The target is bacterial 2-oxoglutarate ferredoxin oxidoreductase subunit delta: MAKVSILEKYCKSCGLCIDVCPKKLLEIGDKSNQKGYFTVICKDQDKCTGCALCGMVCPDVAIEVYK

The starting nanobody, numbered sequentially along the chain, is: QVQLVESGGGLVQAGDSLRLSCAASGRTDSDAPMGWFRQALGKEREFVAVIDDSGGITYYTDSVKGRFTISRDNAKNTVYLQMNSLKPEDTAVYYCARPHPYEDDDGHYYYHGAYWGQGTQVTVSS

All structures and binding changes here are computed predictions, not measurements.

## Round 1: Tyr110Arg

Tyr110Arg is predicted to destabilize the complex. In CDR3, Tyr110 lies against target Glu64 and Tyr66. Arginine reaches both and adds a salt bridge to Glu64, but binder Asp53 loses its salt bridge to target Lys67, and binder His108 leaves Tyr66. The new charge pair apparently cannot make up for the aromatic ring.

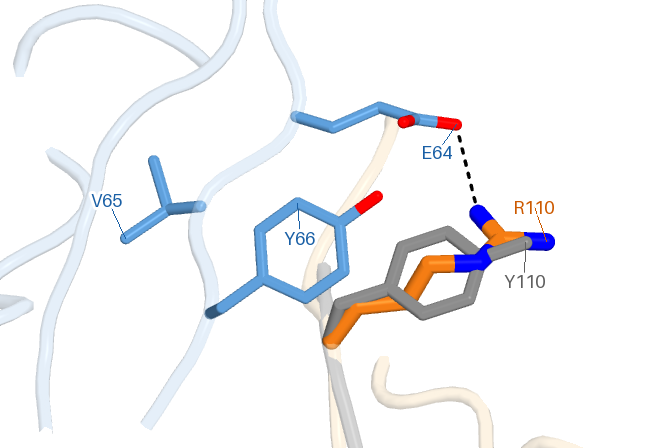
Tyr110Arg beside target Glu64, Val65 and Tyr66, with the old side chain gray, the new one orange and target residues blue. Only one of the repeated predictions is pictured each time, with dashes for its possible hydrogen bonds; a bond that most other predictions lack is treated as absent in the text.

## Round 2: Tyr59Trp + Asp104Thr

Under Tyr59Trp + Asp104Thr, the modelled interface becomes weaker. Tryptophan in CDR2 covers the same target residues as tyrosine, Asp19 and Val20, while threonine in CDR3 gives up a faint contact with target Tyr66. Binder Asp52 and His108 also lose their packing. Neither substitution can be blamed alone.

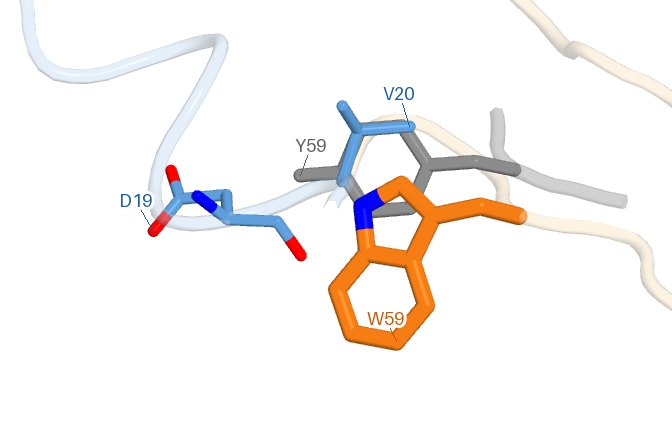
Tyr59Trp beside target Asp19 and Val20.

## Round 3: Tyr110Glu

The Tyr110Glu form is expected to perform worse than the current lead, still the starting design. Glutamate keeps contact with target Glu64 and Tyr66 but puts a negative charge beside Glu64. Repulsion may contribute, though arginine also lost ground, so removing the ring is the likelier shared cause.

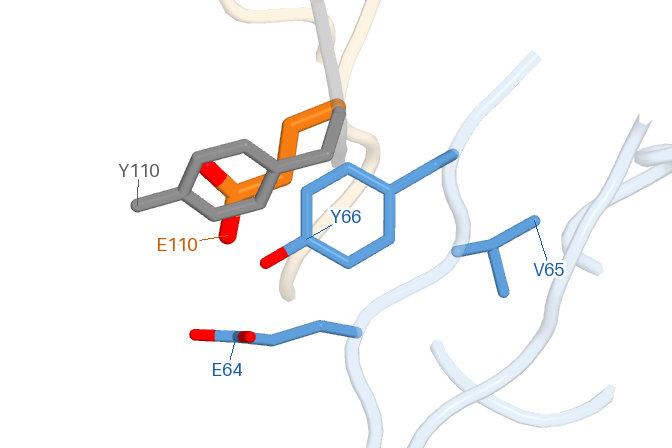
Tyr110Glu beside target Glu64, Val65 and Tyr66.

## Round 4: Gly35Val

Under Gly35Val, predicted binding is essentially unaffected. Glycine in CDR1 only grazes target Met56, whereas valine rests against it. However, framework Phe37 shifts from Met56 to target Val57, and binder Val50 leaves target Leu53. Hydrophobic contact seems merely redistributed, and the lead keeps glycine.

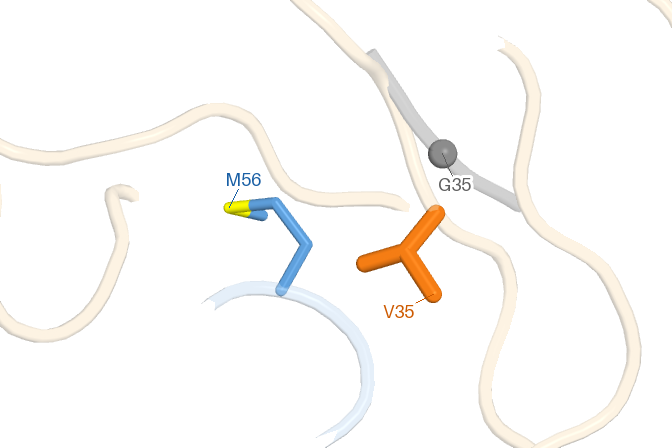
Gly35Val beside target Met56.

## Round 5: Tyr111Val

Computationally, the binder carrying Tyr111Val binds comparably to the current lead. This CDR3 side chain trades contact with target Ala52 for Val65, and its backbone hydrogen bond to Val65 survives. Main-chain pairing probably matters more here than the ring.

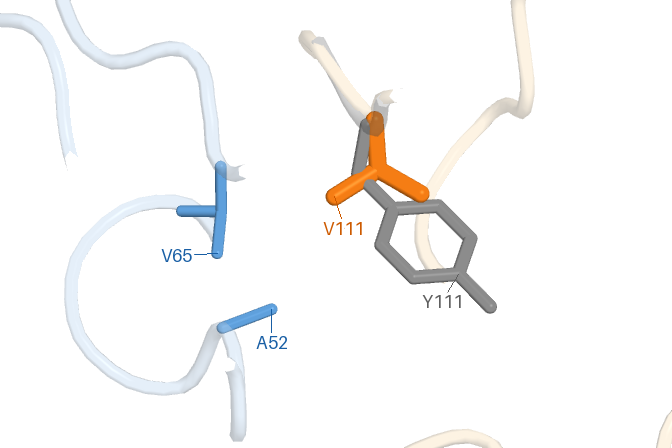
Tyr111Val beside target Ala52 and Val65.

## Round 6: His112Gly

With His112Gly, the binder is predicted to bind less strongly. Histidine in CDR3 hydrogen-bonds to the backbone of target Val61 and nestles against Val61 and Glu64. Glycine loses all of this and only brushes target Ile63, suggesting that the histidine anchors the loop.

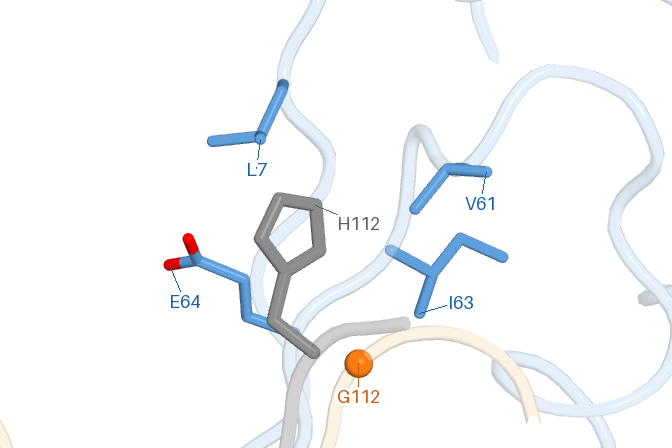
His112Gly beside target Leu7, Val61, Ile63 and Glu64.

## Round 7: Ile57Leu

Ile57Leu leaves the modelled complex about as stable as before. Isoleucine in CDR2 spans target Pro22 and Leu53, while leucine reaches only Pro22. A similarly sized branched side chain seems acceptable even without the Leu53 contact, but isoleucine stays.

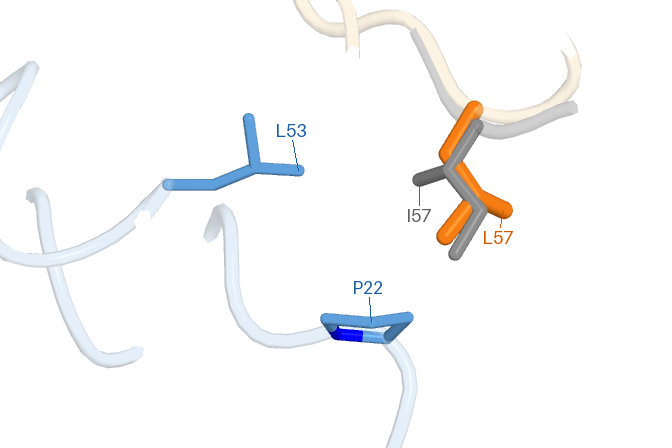
Ile57Leu beside target Pro22 and Leu53.

## Round 8: Tyr110His + Gly113Asp

Under Tyr110His + Gly113Asp, the predicted interface becomes far weaker. No reliable bound arrangement emerges, so the new contacts are unknown. The pair replaces the CDR3 tyrosine on target Glu64 and Tyr66 and puts a charge where glycine skimmed hydrophobic target Val61. Either could be costly.

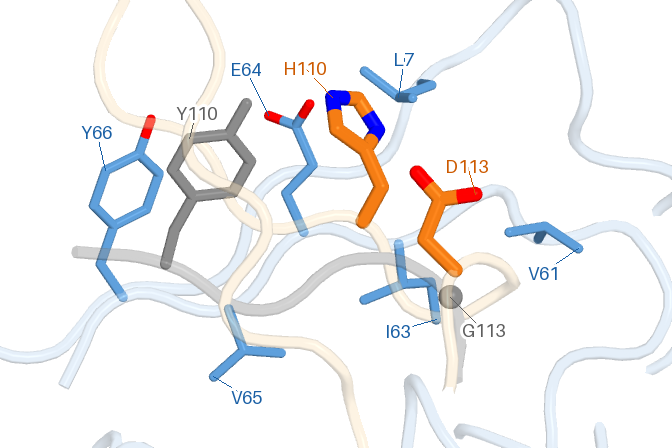
Tyr110His + Gly113Asp laid onto the earlier design's pose, near target Val61, Glu64 and Tyr66.

## Round 9: Pro99Tyr

The Pro99Tyr form performs worse than the current lead in the prediction. Proline in CDR3 contacts target Met56. Tyrosine keeps that, adds target Ala52 and Gly55, and hydrogen-bonds to the backbone of target Ile63, although binder His108 leaves target Tyr66. The contacts hardly explain the drop; perhaps proline's rigidity helps shape the loop.

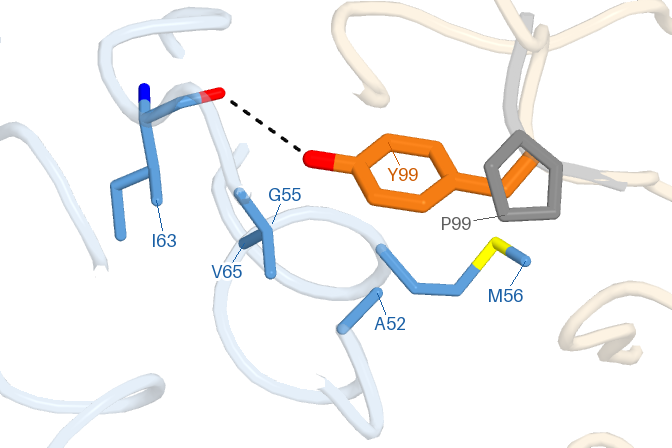
Pro99Tyr beside target Ala52, Gly55, Met56 and Ile63.

## Round 10: Tyr109His

Under Tyr109His, computed binding is about the same. Tyrosine at this CDR3 position only skirts target Tyr66 and Lys67, and histidine is similarly marginal against those and Val65. The side chain appears to contribute little.

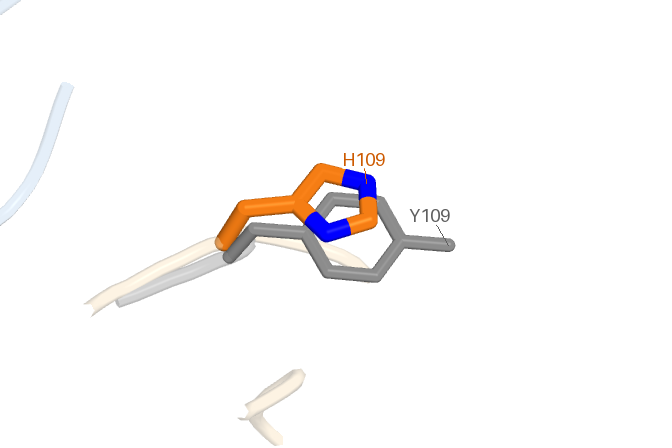
Tyr109His, with no target residue close enough to draw.

## Round 11: Asp104Met

The binder carrying Asp104Met is computed to bind much like the current lead. Methionine settles against target Tyr66, which aspartate hardly reached. But binder His108 leaves that same ring and the salt bridge from binder Asp53 to target Lys67 disappears, so gains and losses may cancel.

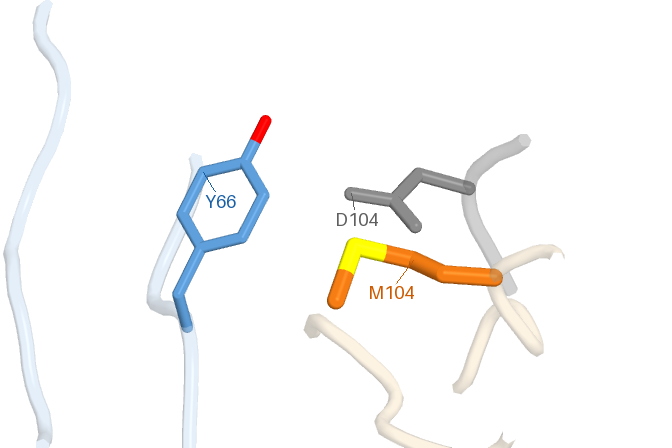
Asp104Met beside target Tyr66.

## Round 12: Gly35Tyr + Ile51Thr

With Gly35Tyr + Ile51Thr, the binder is expected to bind far less strongly, and no dependable docked structure is found. The original residues, in CDR1 and CDR2, lightly touch target Met56 and Leu53 respectively. Tyrosine may be too large where valine fit, or polar threonine may unsettle CDR2. The starting design remains the lead.

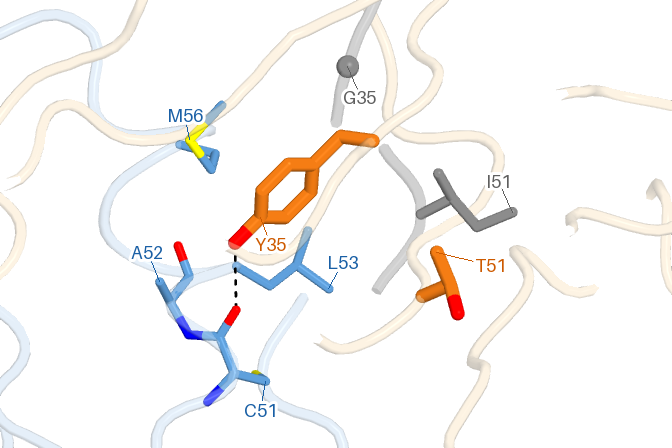
Gly35Tyr + Ile51Thr near target Cys51, Ala52, Leu53 and Met56.

## Round 13: Ala114Phe

Ala114Phe is predicted to stabilize the complex. Alanine in CDR3 has no lasting target contact, whereas phenylalanine reaches target Met56, and aromatic rings pair well with methionine's flexible, sulfur-containing side chain. Binder Pro33 also meets Met56 and binder His112 gains target Leu7, though Asp53 loses its salt bridge. The added hydrophobic burial likely outweighs that loss, and this becomes the current lead.

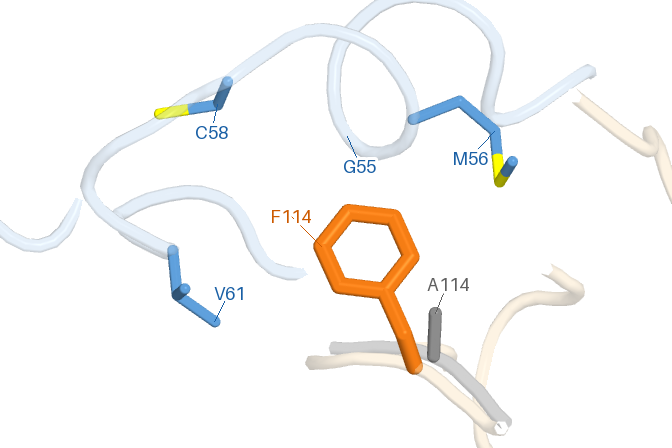
Ala114Phe beside target Gly55, Met56, Cys58 and Val61.

## Round 14: Tyr59Arg

Under Tyr59Arg, the modelled interface becomes stronger. Tyrosine lay against target Asp19 and Val20. Arginine keeps the Val20 contact and hydrogen-bonds to its backbone, with no salt bridge to Asp19 seen. Binder Asp53 regains its bridge to target Lys67, while binder Pro33 and Val50 lose some packing. The polar gains plausibly explain the result, and Arg59 joins Phe114 in the lead.

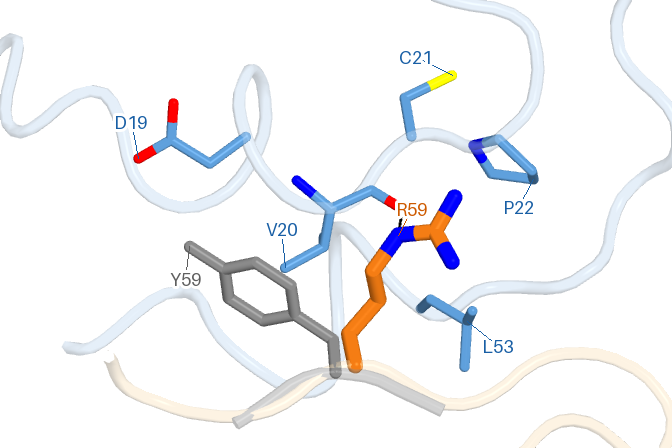
Tyr59Arg beside target Asp19, Val20, Cys21, Pro22 and Leu53.

## Round 15: Ile57Met + Ala97Trp

The Ile57Met + Ala97Trp form is predicted to perform far worse than the current lead. Methionine keeps target Pro22 but loses Leu53, as leucine did without penalty. At the base of CDR3, tryptophan presses on target Met56, which alanine only grazed, and framework Phe37 loses that contact. Crowding around Met56 is plausible, but neither substitution is tested alone.

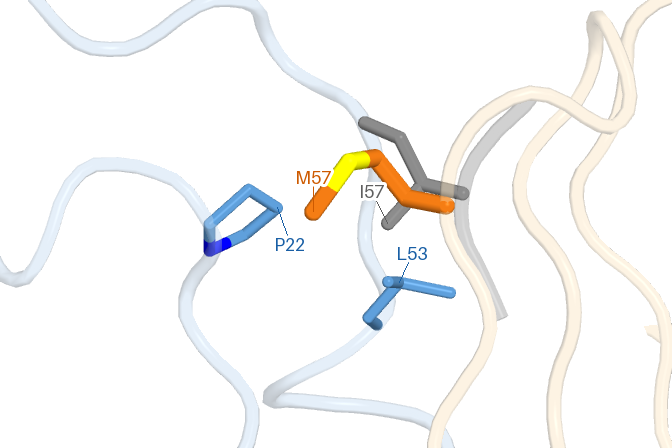
Ile57Met beside target Pro22 and Leu53.

## Round 16: Ile57Phe

Under Ile57Phe, predicted binding is far worse. Phenylalanine retains target Pro22 and Leu53 and extends to Val20, but binder Arg59 loses its hydrogen bond to the Val20 backbone. The larger ring may intrude on the space arginine needs.

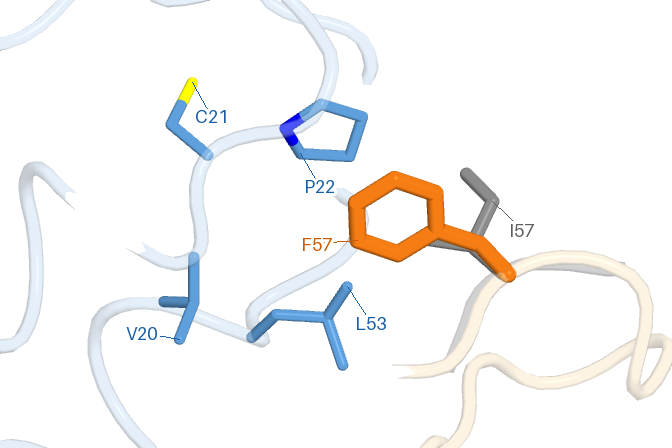
Ile57Phe beside target Val20, Cys21, Pro22 and Leu53.

## Round 17: Tyr110Ala

Computationally, the binder carrying Tyr110Ala compares very unfavorably with the current lead. Alanine still touches target Tyr66 but cannot reach Glu64, and binder Tyr111 slips off target Ala52. Binder Tyr102 picks up Glu64, evidently without compensating. As with the charged replacements, the tyrosine's broad, flat surface seems to be missed.

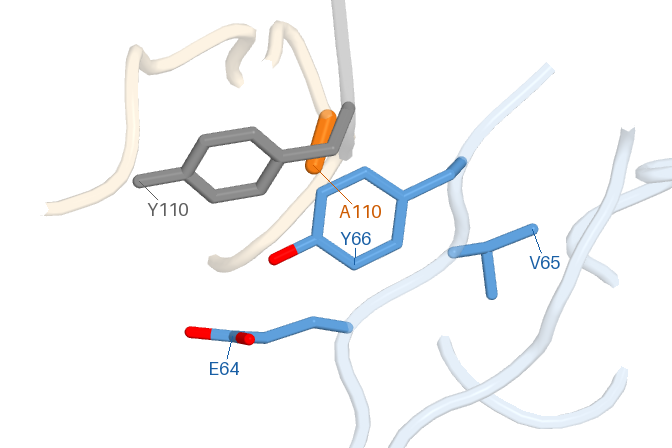
Tyr110Ala beside target Glu64, Val65 and Tyr66.

## Round 18: Gly56Asp

With Gly56Asp, the binder is expected to bind about as strongly as before. Neither residue at this CDR2 position holds a contact with the target, so the charge probably faces solvent. The substitution is not carried forward.

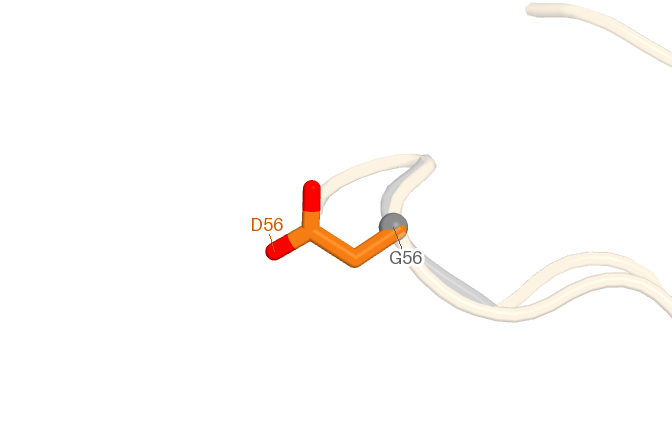
Gly56Asp, with no target residue close enough to draw.

## Round 19: Pro101Gly + Glu103Tyr

Pro101Gly + Glu103Tyr stabilizes the modelled complex. Neither CDR3 position has steady target contact before or after, but binder Tyr109 gains a backbone hydrogen bond with target Lys67. That bond also appeared in weaker variants, so it is not a sufficient explanation. The loop may settle more favorably, through either substitution or both, and the pair is kept.

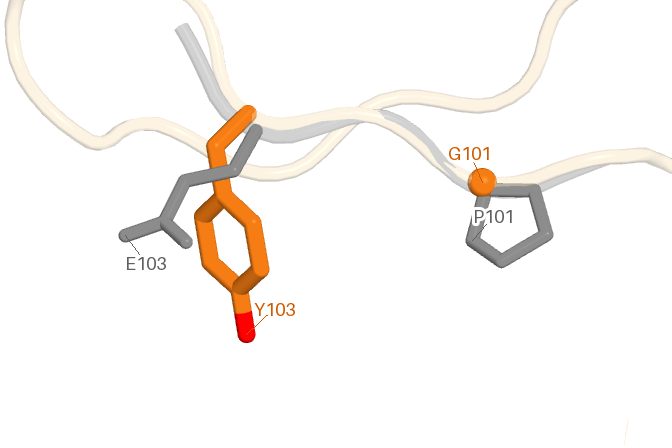
Pro101Gly + Glu103Tyr, with no target residue close enough to draw.

## What the predictions favor

The best design carries Tyr59Arg + Pro101Gly + Glu103Tyr + Ala114Phe. It has a confidently modelled interface and is predicted to bind far better than the start: QVQLVESGGGLVQAGDSLRLSCAASGRTDSDAPMGWFRQALGKEREFVAVIDDSGGITRYTDSVKGRFTISRDNAKNTVYLQMNSLKPEDTAVYYCARPHGYYDDDGHYYYHGFYWGQGTQVTVSS

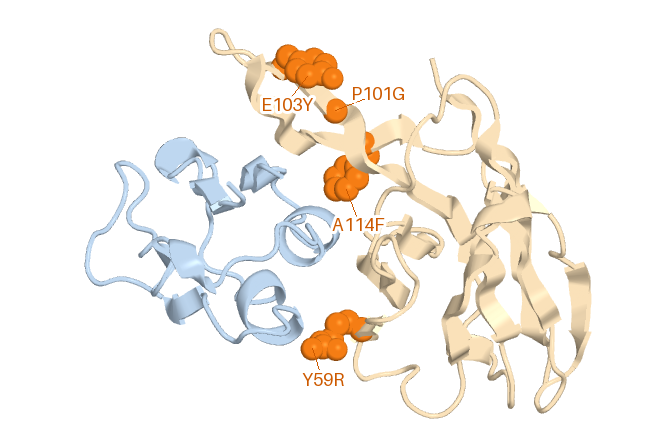
The final complex, with the target pale blue, the binder pale orange and side chains that differ from the start as orange spheres.

The predictions favor hydrophobic cover over the target's helical Leu53, Met56 and Val57, supplied by binder Phe37, Phe47, Val50, Pro99 and Phe114. At the edge of this patch, binder position 57 suits a branched aliphatic residue against target Pro22, and Arg59 offers a hydrogen bond to the target's Val20 backbone.

Along the target's C-terminal strand, they favor backbone pairing from binder positions 111 and 109 to Val65 and Lys67, with some freedom in those side chains. Binder Tyr110 is best kept as a broad ring across target Glu64 and Tyr66, and His112 as a hydrogen-bonding anchor at target Val61.

Avoid charged or tiny residues at binder position 110, glycine at 112, and aromatic bulk at 57 or 99. Large rings at 35 and 97 are suspect, though tried only in pairs. Extra contacts appear to help this target's binder only when the existing ones stay well placed.